# Reshaping a minibinder against the HD domain of ribonuclease Y

The binder in this document covers a largely nonpolar surface on the HD domain of ribonuclease Y from Fervidobacterium nodosum. A leucine-rich helix and an alanine-rich helix form the middle of the site, with a proline-containing loop and several glutamates around it.

Target sequence: VLAHSVEVAQIAGLLAAELGLNVDKAKRGGLLHDIGKAIDHEVEGSHTDIGAEMLKRYGESDEIINMVMAHHGQEEPITPEAAIVAAADAISAA

Starting design, an 88-residue minibinder: MTELQRIALRLVLFAARALRKLEDKIDSGEVKSEEDIEKKIDEVREAAYARVEETMKDRPDEDKKPAREAIDAVMKNYKAWLKRKIRQ

Modelled complex:
């Protein structure tokens, strides 16, 4: 779980660097994208909502929260960095 | 990174660089309509899928799936971002 999130962060950072986007933002979105998954493997589709709620509770920015929500298509991306997190996740799964 | 991950990354970058160029045209005013965005995105997707087949011709179809999924993800999300940008 942690190793996966670190790998996604690294890949998102590489994508951001090659595309001229904000590397730190992409890495953070990648690192946090599955934060809700640590709670319950049996709850399909809701780990994104759980993660977003946790991030709100701990004061994360709206941009980072949007990256988590947009990664599964629940919100439109509000930054170009948000648009690459799902691709980084899929690359990690390759 | 594994070899398959590196291949997928390279293929996603092929598509994503084209999307960044389209974004530059939107920023300059050269592209103004969502219809033109849709057409260009379809062209990029087809070119990226062709590149998957060319790059991975000697690999089983199972190995191609993650690259296609990653391309689909960037295409879908970047399209939404570009449409949001043009609607401002």

The binder's first helix lies against target Leu15, Leu19 and Ile91, and its Arg17 forms a salt bridge with target Glu18. Its third helix follows the target's alanines from Ala94 to Ala83 and reaches the loop around Ile78. All structures and binding effects described here come from computational models, and none is an experimental result. Every mutation is in the binder, and each round is compared with the best design so far.

## Round 1: Arg20His

Arg20, on the first helix, hydrogen-bonds to the backbone of target Leu19 and rests against Leu19 and Leu21. Histidine here is predicted to be harmful. It only grazes target Leu19, probably because it is too short to reproduce arginine's hydrogen bond.

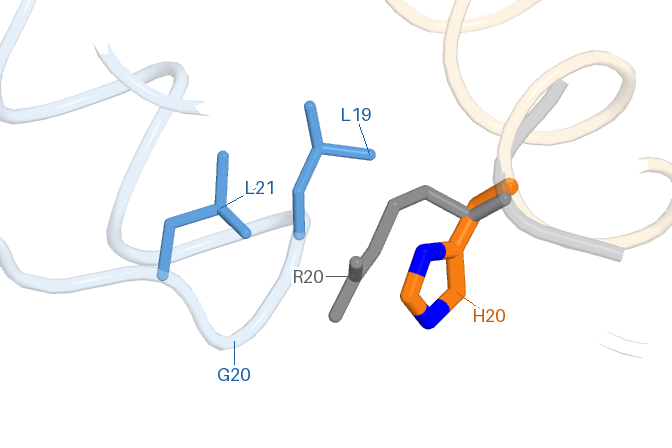
Arg20His beside target Leu19, Gly20 and Leu21, with the old side chain in gray, the new one in orange and target residues in blue. Only one of the repeated predictions is pictured each time, with dashes for its possible hydrogen bonds; the description keeps to bonds found in a majority of the models.

## Round 2: Ala8Phe/Val12Ala/Arg17Asn/Arg84Ala

Binder Ala8 and Val12 touch target Ile91, Arg17 pairs with target Glu18, and Arg84 leans on target Ile78. The modelled interaction gets much weaker. Phe8 reaches target Ile91 and Ala94, and Ala84 meets target Glu76, but Ala12 loses most of its contact and Asn17 forms no salt bridge. Shortening three interface side chains may cost more than one added ring repays.

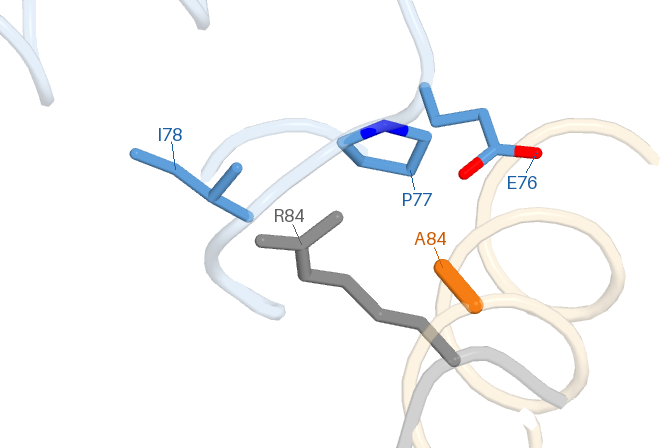
Arg84Ala beside target Glu76, Pro77 and Ile78.

## Round 3: Tyr78His

Tyr78, on the third helix, covers target Pro80 and Ala83. The mutant is a poorer predicted binder. His78 keeps only the contact with Ala83, suggesting that a smaller, more polar ring cannot span this nonpolar patch.

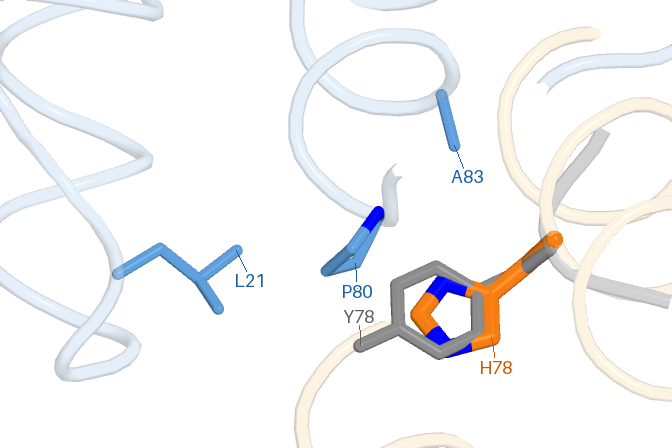
Tyr78His with target Leu21, Pro80 and Ala83.

## Round 4: Trp81Phe

One helical turn along, binder Trp81 sits against target Ile78, Thr79 and Pro80. The mutation is predicted to be helpful and is carried forward. Phe81 touches the same residues, while the first helix gains contacts with target Leu14 and Leu15, loses some packing on Ile91, and trades a hydrogen bond to Glu7 for one to the Ile91 backbone. The smaller ring may let the binder settle differently, though the local contacts do not explain the gain.

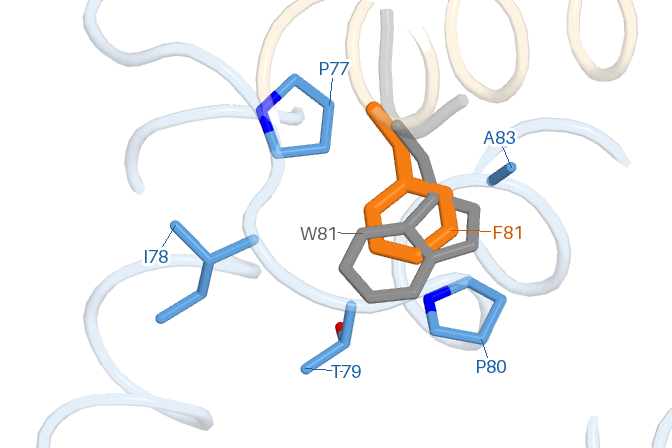
Trp81Phe with target Pro77, Ile78, Thr79, Pro80 and Ala83.

## Round 5: Ala16Arg/Tyr78Lys/Phe81Met/Arg84Thr

Binder Ala16 touches target Leu19, while binder Tyr78, Phe81 and Arg84 cover the target from Ile78 to Ala83. The result is a much poorer predicted binder. Arg16 still meets target Leu19, but Lys78 and Thr84 make no lasting contact, and Met81 holds only target Pro80. Uncovering the loop region is a likely cause.

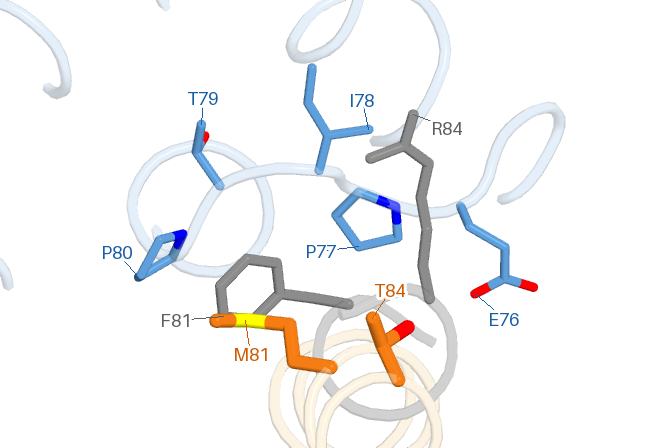
Phe81Met and Arg84Thr along target residues Glu76 to Pro80.

## Round 6: Leu9Ala

Leu9, on the first helix, now contacts target Leu14. Trimming it is predicted to be harmless, but brings no gain and is not kept. Ala9 skims target Leu15 and Ile91, and binder Val12 shifts from those residues to target Ala87, which may compensate.

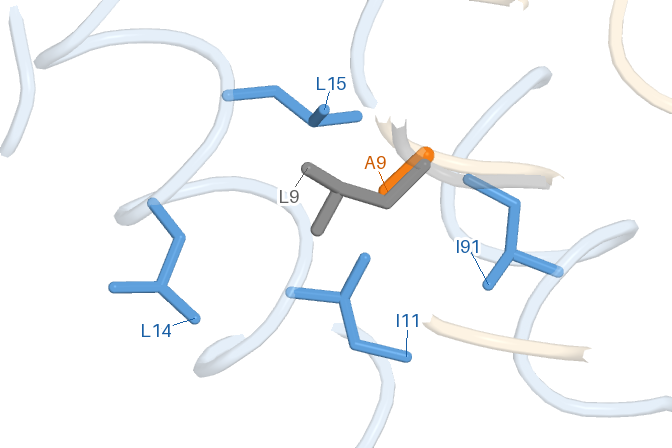
Leu9Ala among target Ile11, Leu14, Leu15 and Ile91.

## Round 7: Phe81Tyr

Binder Phe81 lies on target Ile78, Thr79 and Pro80. With a hydroxyl added, the modelled interaction stays about the same, so phenylalanine remains. Tyrosine makes the same contacts, implying that the shared ring does the work.

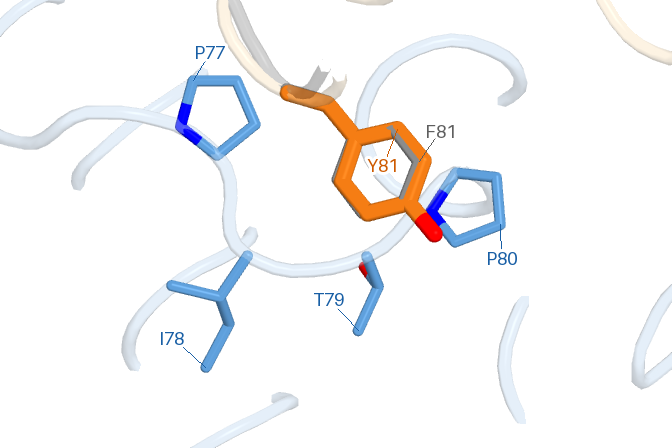
Phe81Tyr against target Pro77, Ile78, Thr79 and Pro80.

## Round 8: Gln5Leu/Ala16Phe/Arg20Val/Glu23Ser

On the first helix, Gln5 hydrogen-bonds to the target backbone at Ile91 and Ser92, and Arg20 does so at Leu19. Binder Ala16 touches that leucine too, and Glu23 brushes target Pro80. Together the mutations are predicted to be very harmful.

Phe16 spreads over target Leu19, Leu21, Pro80 and Ile84, but Leu5 makes only faint contact, and Val20 and Ser23 make none that persists. Leucine and valine side chains cannot replace the lost hydrogen bonds, and the bulky ring may also displace the helix.

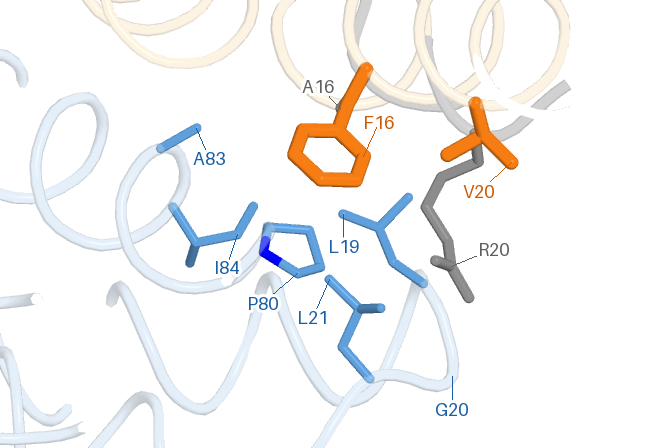
Ala16Phe and Arg20Val near target Leu19, Leu21, Pro80 and Ile84.

## Round 9: Pro66Asn

Pro66, early in the third helix, touches target Ala94. The mutation is predicted to be neutral and is set aside. Asn66 meets the same alanine, so this contact at the edge of the site seems not to need proline.

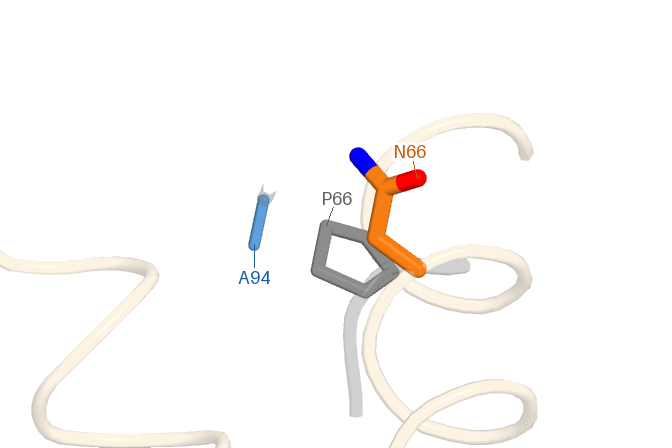
Pro66Asn next to target Ala94.

## Round 10: Gln5Val/Ala70Tyr/Asn77Tyr/Arg87Tyr

Binder Gln5 bonds to the target backbone, binder Ala70 touches target Ile91, Asn77 touches target Ala83, and Arg87 forms a salt bridge with target Glu76. This variant is a far poorer predicted binder. It cannot be placed reliably on the target, so its new contacts are unknown. Losing polar anchors at both ends of the site is one possible cause, and crowding at binder position 70 is another.

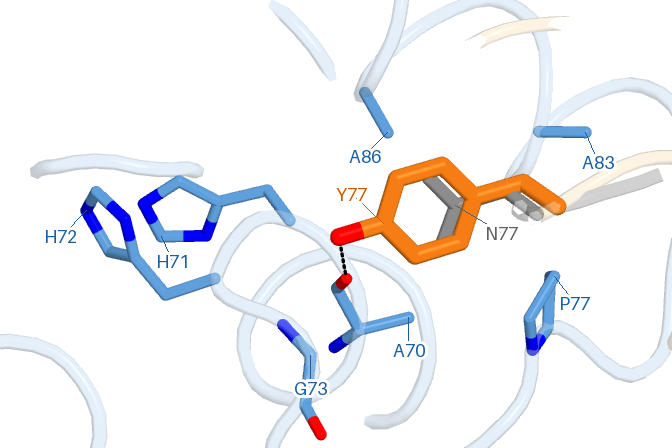
Asn77Tyr with target Ala70, His71, Pro77, Ala83 and Ala86.

## Round 11: Glu69Asp

Glu69, on the third helix, only just reaches target Ala90. Shortening it leaves predicted binding essentially unchanged, and glutamate stays. Asp69 has the same charge and the same marginal contact, which probably explains the tolerance.

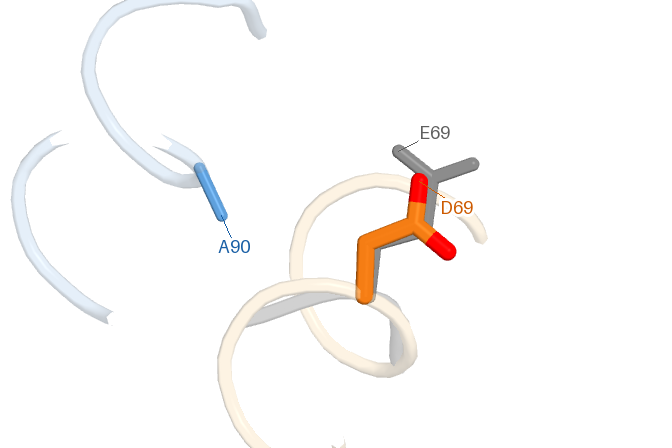
Glu69Asp near target Ala90.

## Round 12: Val74Met

Binder Val74 faces target Ala83 and Ala87. Methionine is predicted to be harmless but no better, and is not adopted. It touches the same alanines, whose shallow surface may offer a longer side chain nothing more to grip.

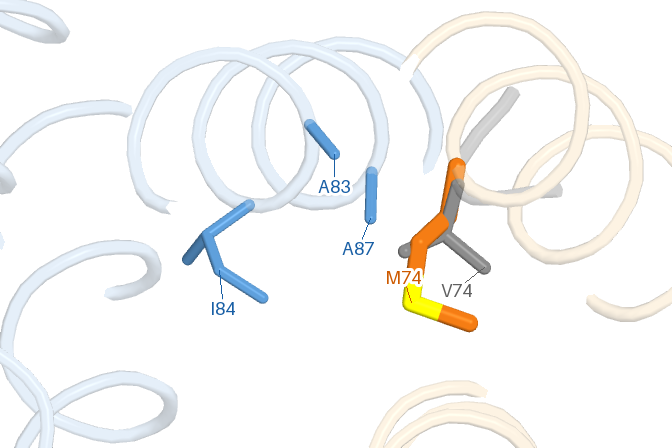
Val74Met facing target Ala83, Ile84 and Ala87.

## Round 13: Gln5Lys/Ala18Glu/Asn77His/Arg84Tyr

Binder Gln5 bonds to the backbone of target Ile91 and Ser92, Asn77 touches target Ala83, and Arg84 touches target Ile78. Binder Ala18 lies outside the interface. The modelled interaction is about as strong as before, and the set is not kept.

Lys5 gains a salt bridge with target Glu7, and His77 gains a hydrogen bond to the backbone of target Ala70. Tyr84 still touches target Ile78, and binder Glu18 stays clear. The new bonds may be worth little, or may be offset by changes such as binder Val12 leaving target Ile91.

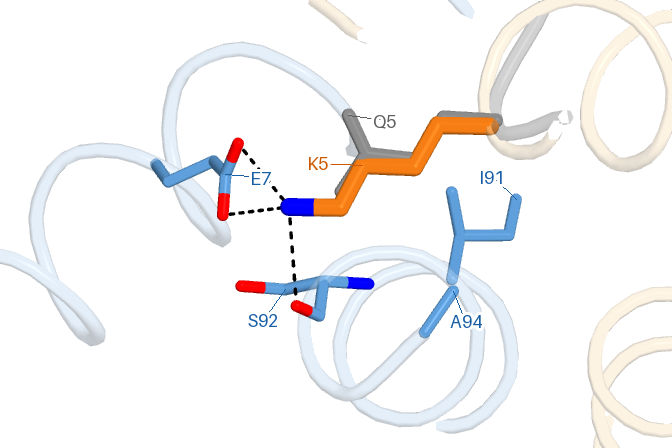
Gln5Lys with target Glu7, Ile91, Ser92 and Ala94.

## Round 14: Pro66Val

Binder Pro66, beside target Ala94, now receives a nonpolar replacement. Predicted binding hardly moves, and proline stays. Val66 keeps the contact just as asparagine does, suggesting that polarity matters little here.

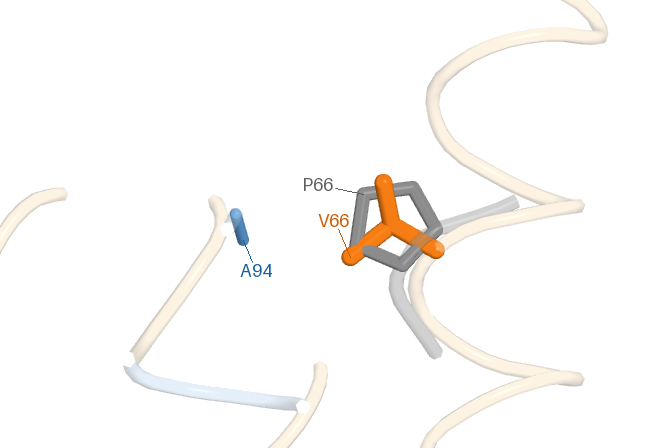
Pro66Val next to target Ala94.

## Round 15: Gln5Lys/Ala8Met/Ala16Gly/Asn77Tyr

Binder Gln5 bonds to the backbone of target Ile91 and Ser92, Ala8 grazes target Ile91, Ala16 touches target Leu19, and Asn77 touches target Ala83. The modelled interaction gets stronger, and all four mutations enter the best design so far.

Lys5 pairs with target Glu7 while keeping the Ser92 hydrogen bond, and Met8 covers target Ile91 and Ala94. Tyr77 lies across target His71, Ala83 and Ala86 and bonds to the His71 backbone. Gly16 has little contact, but nearby binder Arg20 adds a hydrogen bond to the backbone of target Gly20. Broader packing and extra polar bonds plausibly act together. No single mutation can be credited, especially as Lys5 and Tyr77 each appear in an earlier set that brings no gain.

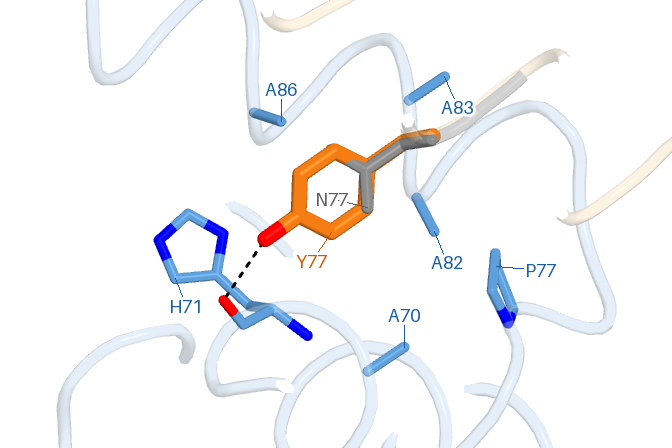
Asn77Tyr among target Ala70, His71, Pro77, Ala82, Ala83 and Ala86.

## Round 16: Gly16Trp/Arg20Tyr/Tyr78Phe/Arg84Met

Binder Gly16 skims target Leu19, and Arg20 bonds to the backbone of target Leu19 and Gly20. Tyr78 covers target Pro80 and Ala83, and Arg84 meets target Ile78. Replacing all four is predicted to be strongly harmful.

Trp16 makes broad contact, including target Pro80 and Ala83, and Tyr20 keeps the bond to target Leu19. However, Phe78 and Met84 disengage, binder Val74 loses its packing, and Tyr77 loses its hydrogen bond. The tryptophan may act as a wedge that displaces the third helix.

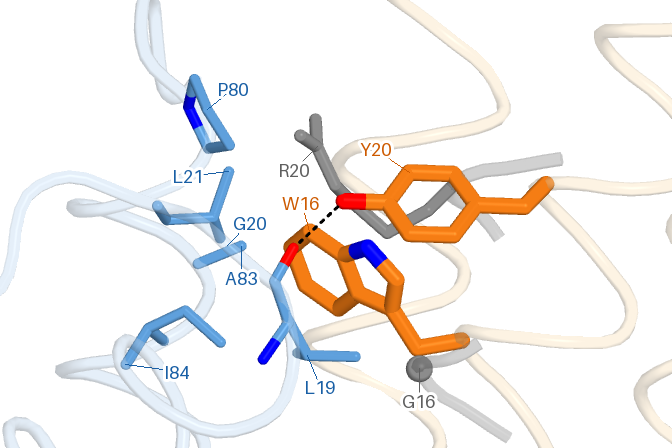
Gly16Trp and Arg20Tyr near target Leu19, Gly20, Leu21, Pro80, Ala83 and Ile84.

## Round 17: Glu69Asp/Ala73Tyr/Val74Phe/Phe81Leu

Along the third helix, Glu69 brushes target Ala90, Ala73 touches target Ala86, Val74 faces target Ala83 and Ala87, and Phe81 spans target Pro77 to Pro80. A poorer predicted binder results. Asp69 loses contact, Tyr73 moves to target Ala90, Phe74 adds target Ile84, and Leu81 gives up target Pro77. The two new rings may fit poorly between closely packed helices, or the loop may need an aromatic partner.

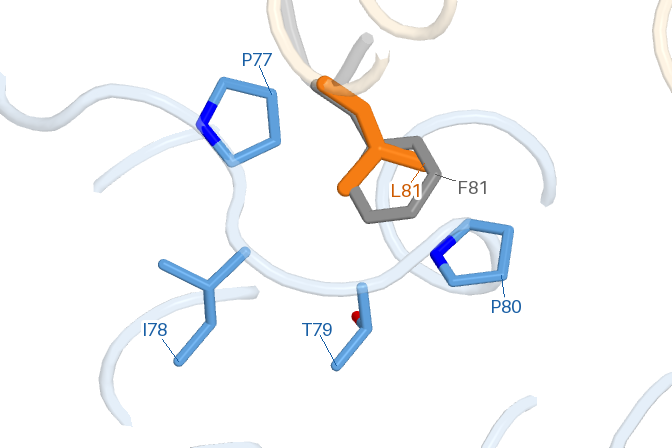
Phe81Leu against target Pro77, Ile78, Thr79 and Pro80.

## Round 18: Met1Ile/Gly16Tyr/Tyr77Lys/Tyr78Phe

Met1, at the binder's N-terminus, touches target Ile11, and Gly16 skims target Leu19. Binder Tyr77 and Tyr78 together cover target His71, Pro80, Ala83 and Ala86. The modelled interaction becomes far weaker.

Ile1 makes only light contact. Lys77 keeps the tyrosine's packing partners but bonds to the backbone of target Ala70 instead of His71, and Phe78 loses target Pro80. Tyr16 reaches target Leu19, Leu21 and Ile84, while binder Arg20 loses its hold on target Gly20 and Leu21. Bulk at position 16 may again gain contacts at its neighbours' expense.

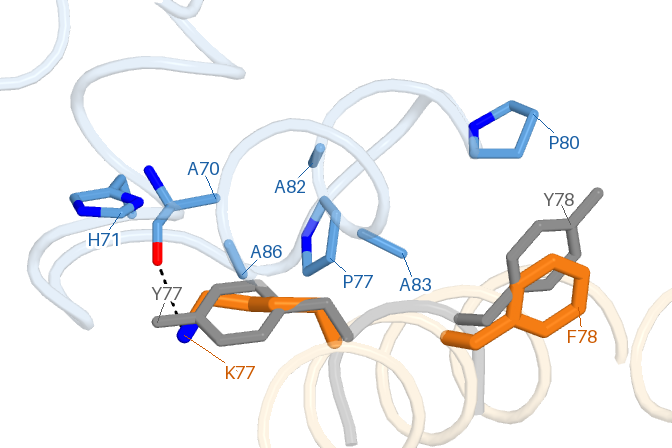
Tyr77Lys and Tyr78Phe with target Ala70, His71, Pro80, Ala83 and Ala86.

## The final design

The best design overall comes from round 15 and carries Gln5Lys/Ala8Met/Ala16Gly/Asn77Tyr/Trp81Phe. It is a far better predicted binder than the starting design, and its interface is modelled with confidence.

Final sequence: MTELKRIMLRLVLFAGRALRKLEDKIDSGEVKSEEDIEKKIDEVREAAYARVEETMKDRPDEDKKPAREAIDAVMKYYKAFLKRKIRQ

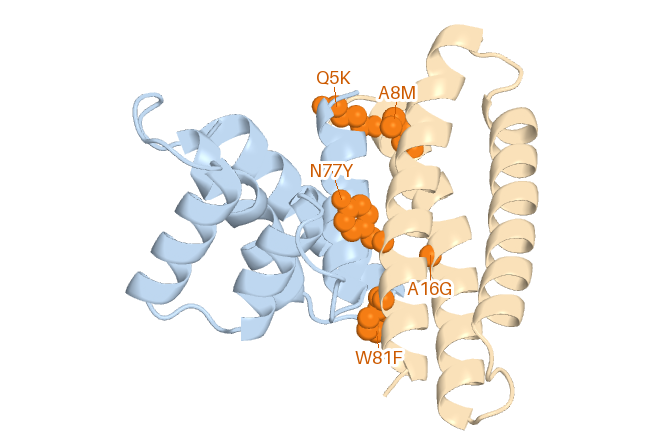
The final complex, with the target in pale blue, the binder in pale orange and side chains that differ from the start as orange spheres.

## What this target wants from a binder

The predictions favor a close-fitting nonpolar centre. Binder Met8, Val12 and Leu13 cover target Ile91, Leu15 and Leu19, while compact Ala73 and Val74 face the target's alanines. Toward the loop, they favor tyrosine at binder position 78 over histidine, and phenylalanine or tyrosine at 81 over tryptophan. Tyr77 extends this aromatic patch to target His71, although it is supported only as part of a set with Lys5, Met8 and Gly16.

Around the rim, the favored design uses long, positively charged side chains. Binder Lys5, Arg17 and Arg87 pair with target Glu7, Glu18 and Glu76, respectively, and Arg20 hydrogen-bonds to the target backbone. Binder positions 9, 66, 69 and 74 tolerate the single mutations tried, without predicted benefit.

The predictions argue against replacing binder Arg20 or Tyr78. Less directly, because the evidence comes from combined mutations, they disfavor bulky residues at position 16, aromatic rings at 70, 73 and 74, and nonpolar residues at 5. On this surface, a larger side chain appears worthwhile only if its neighbours can keep their own hold on the target.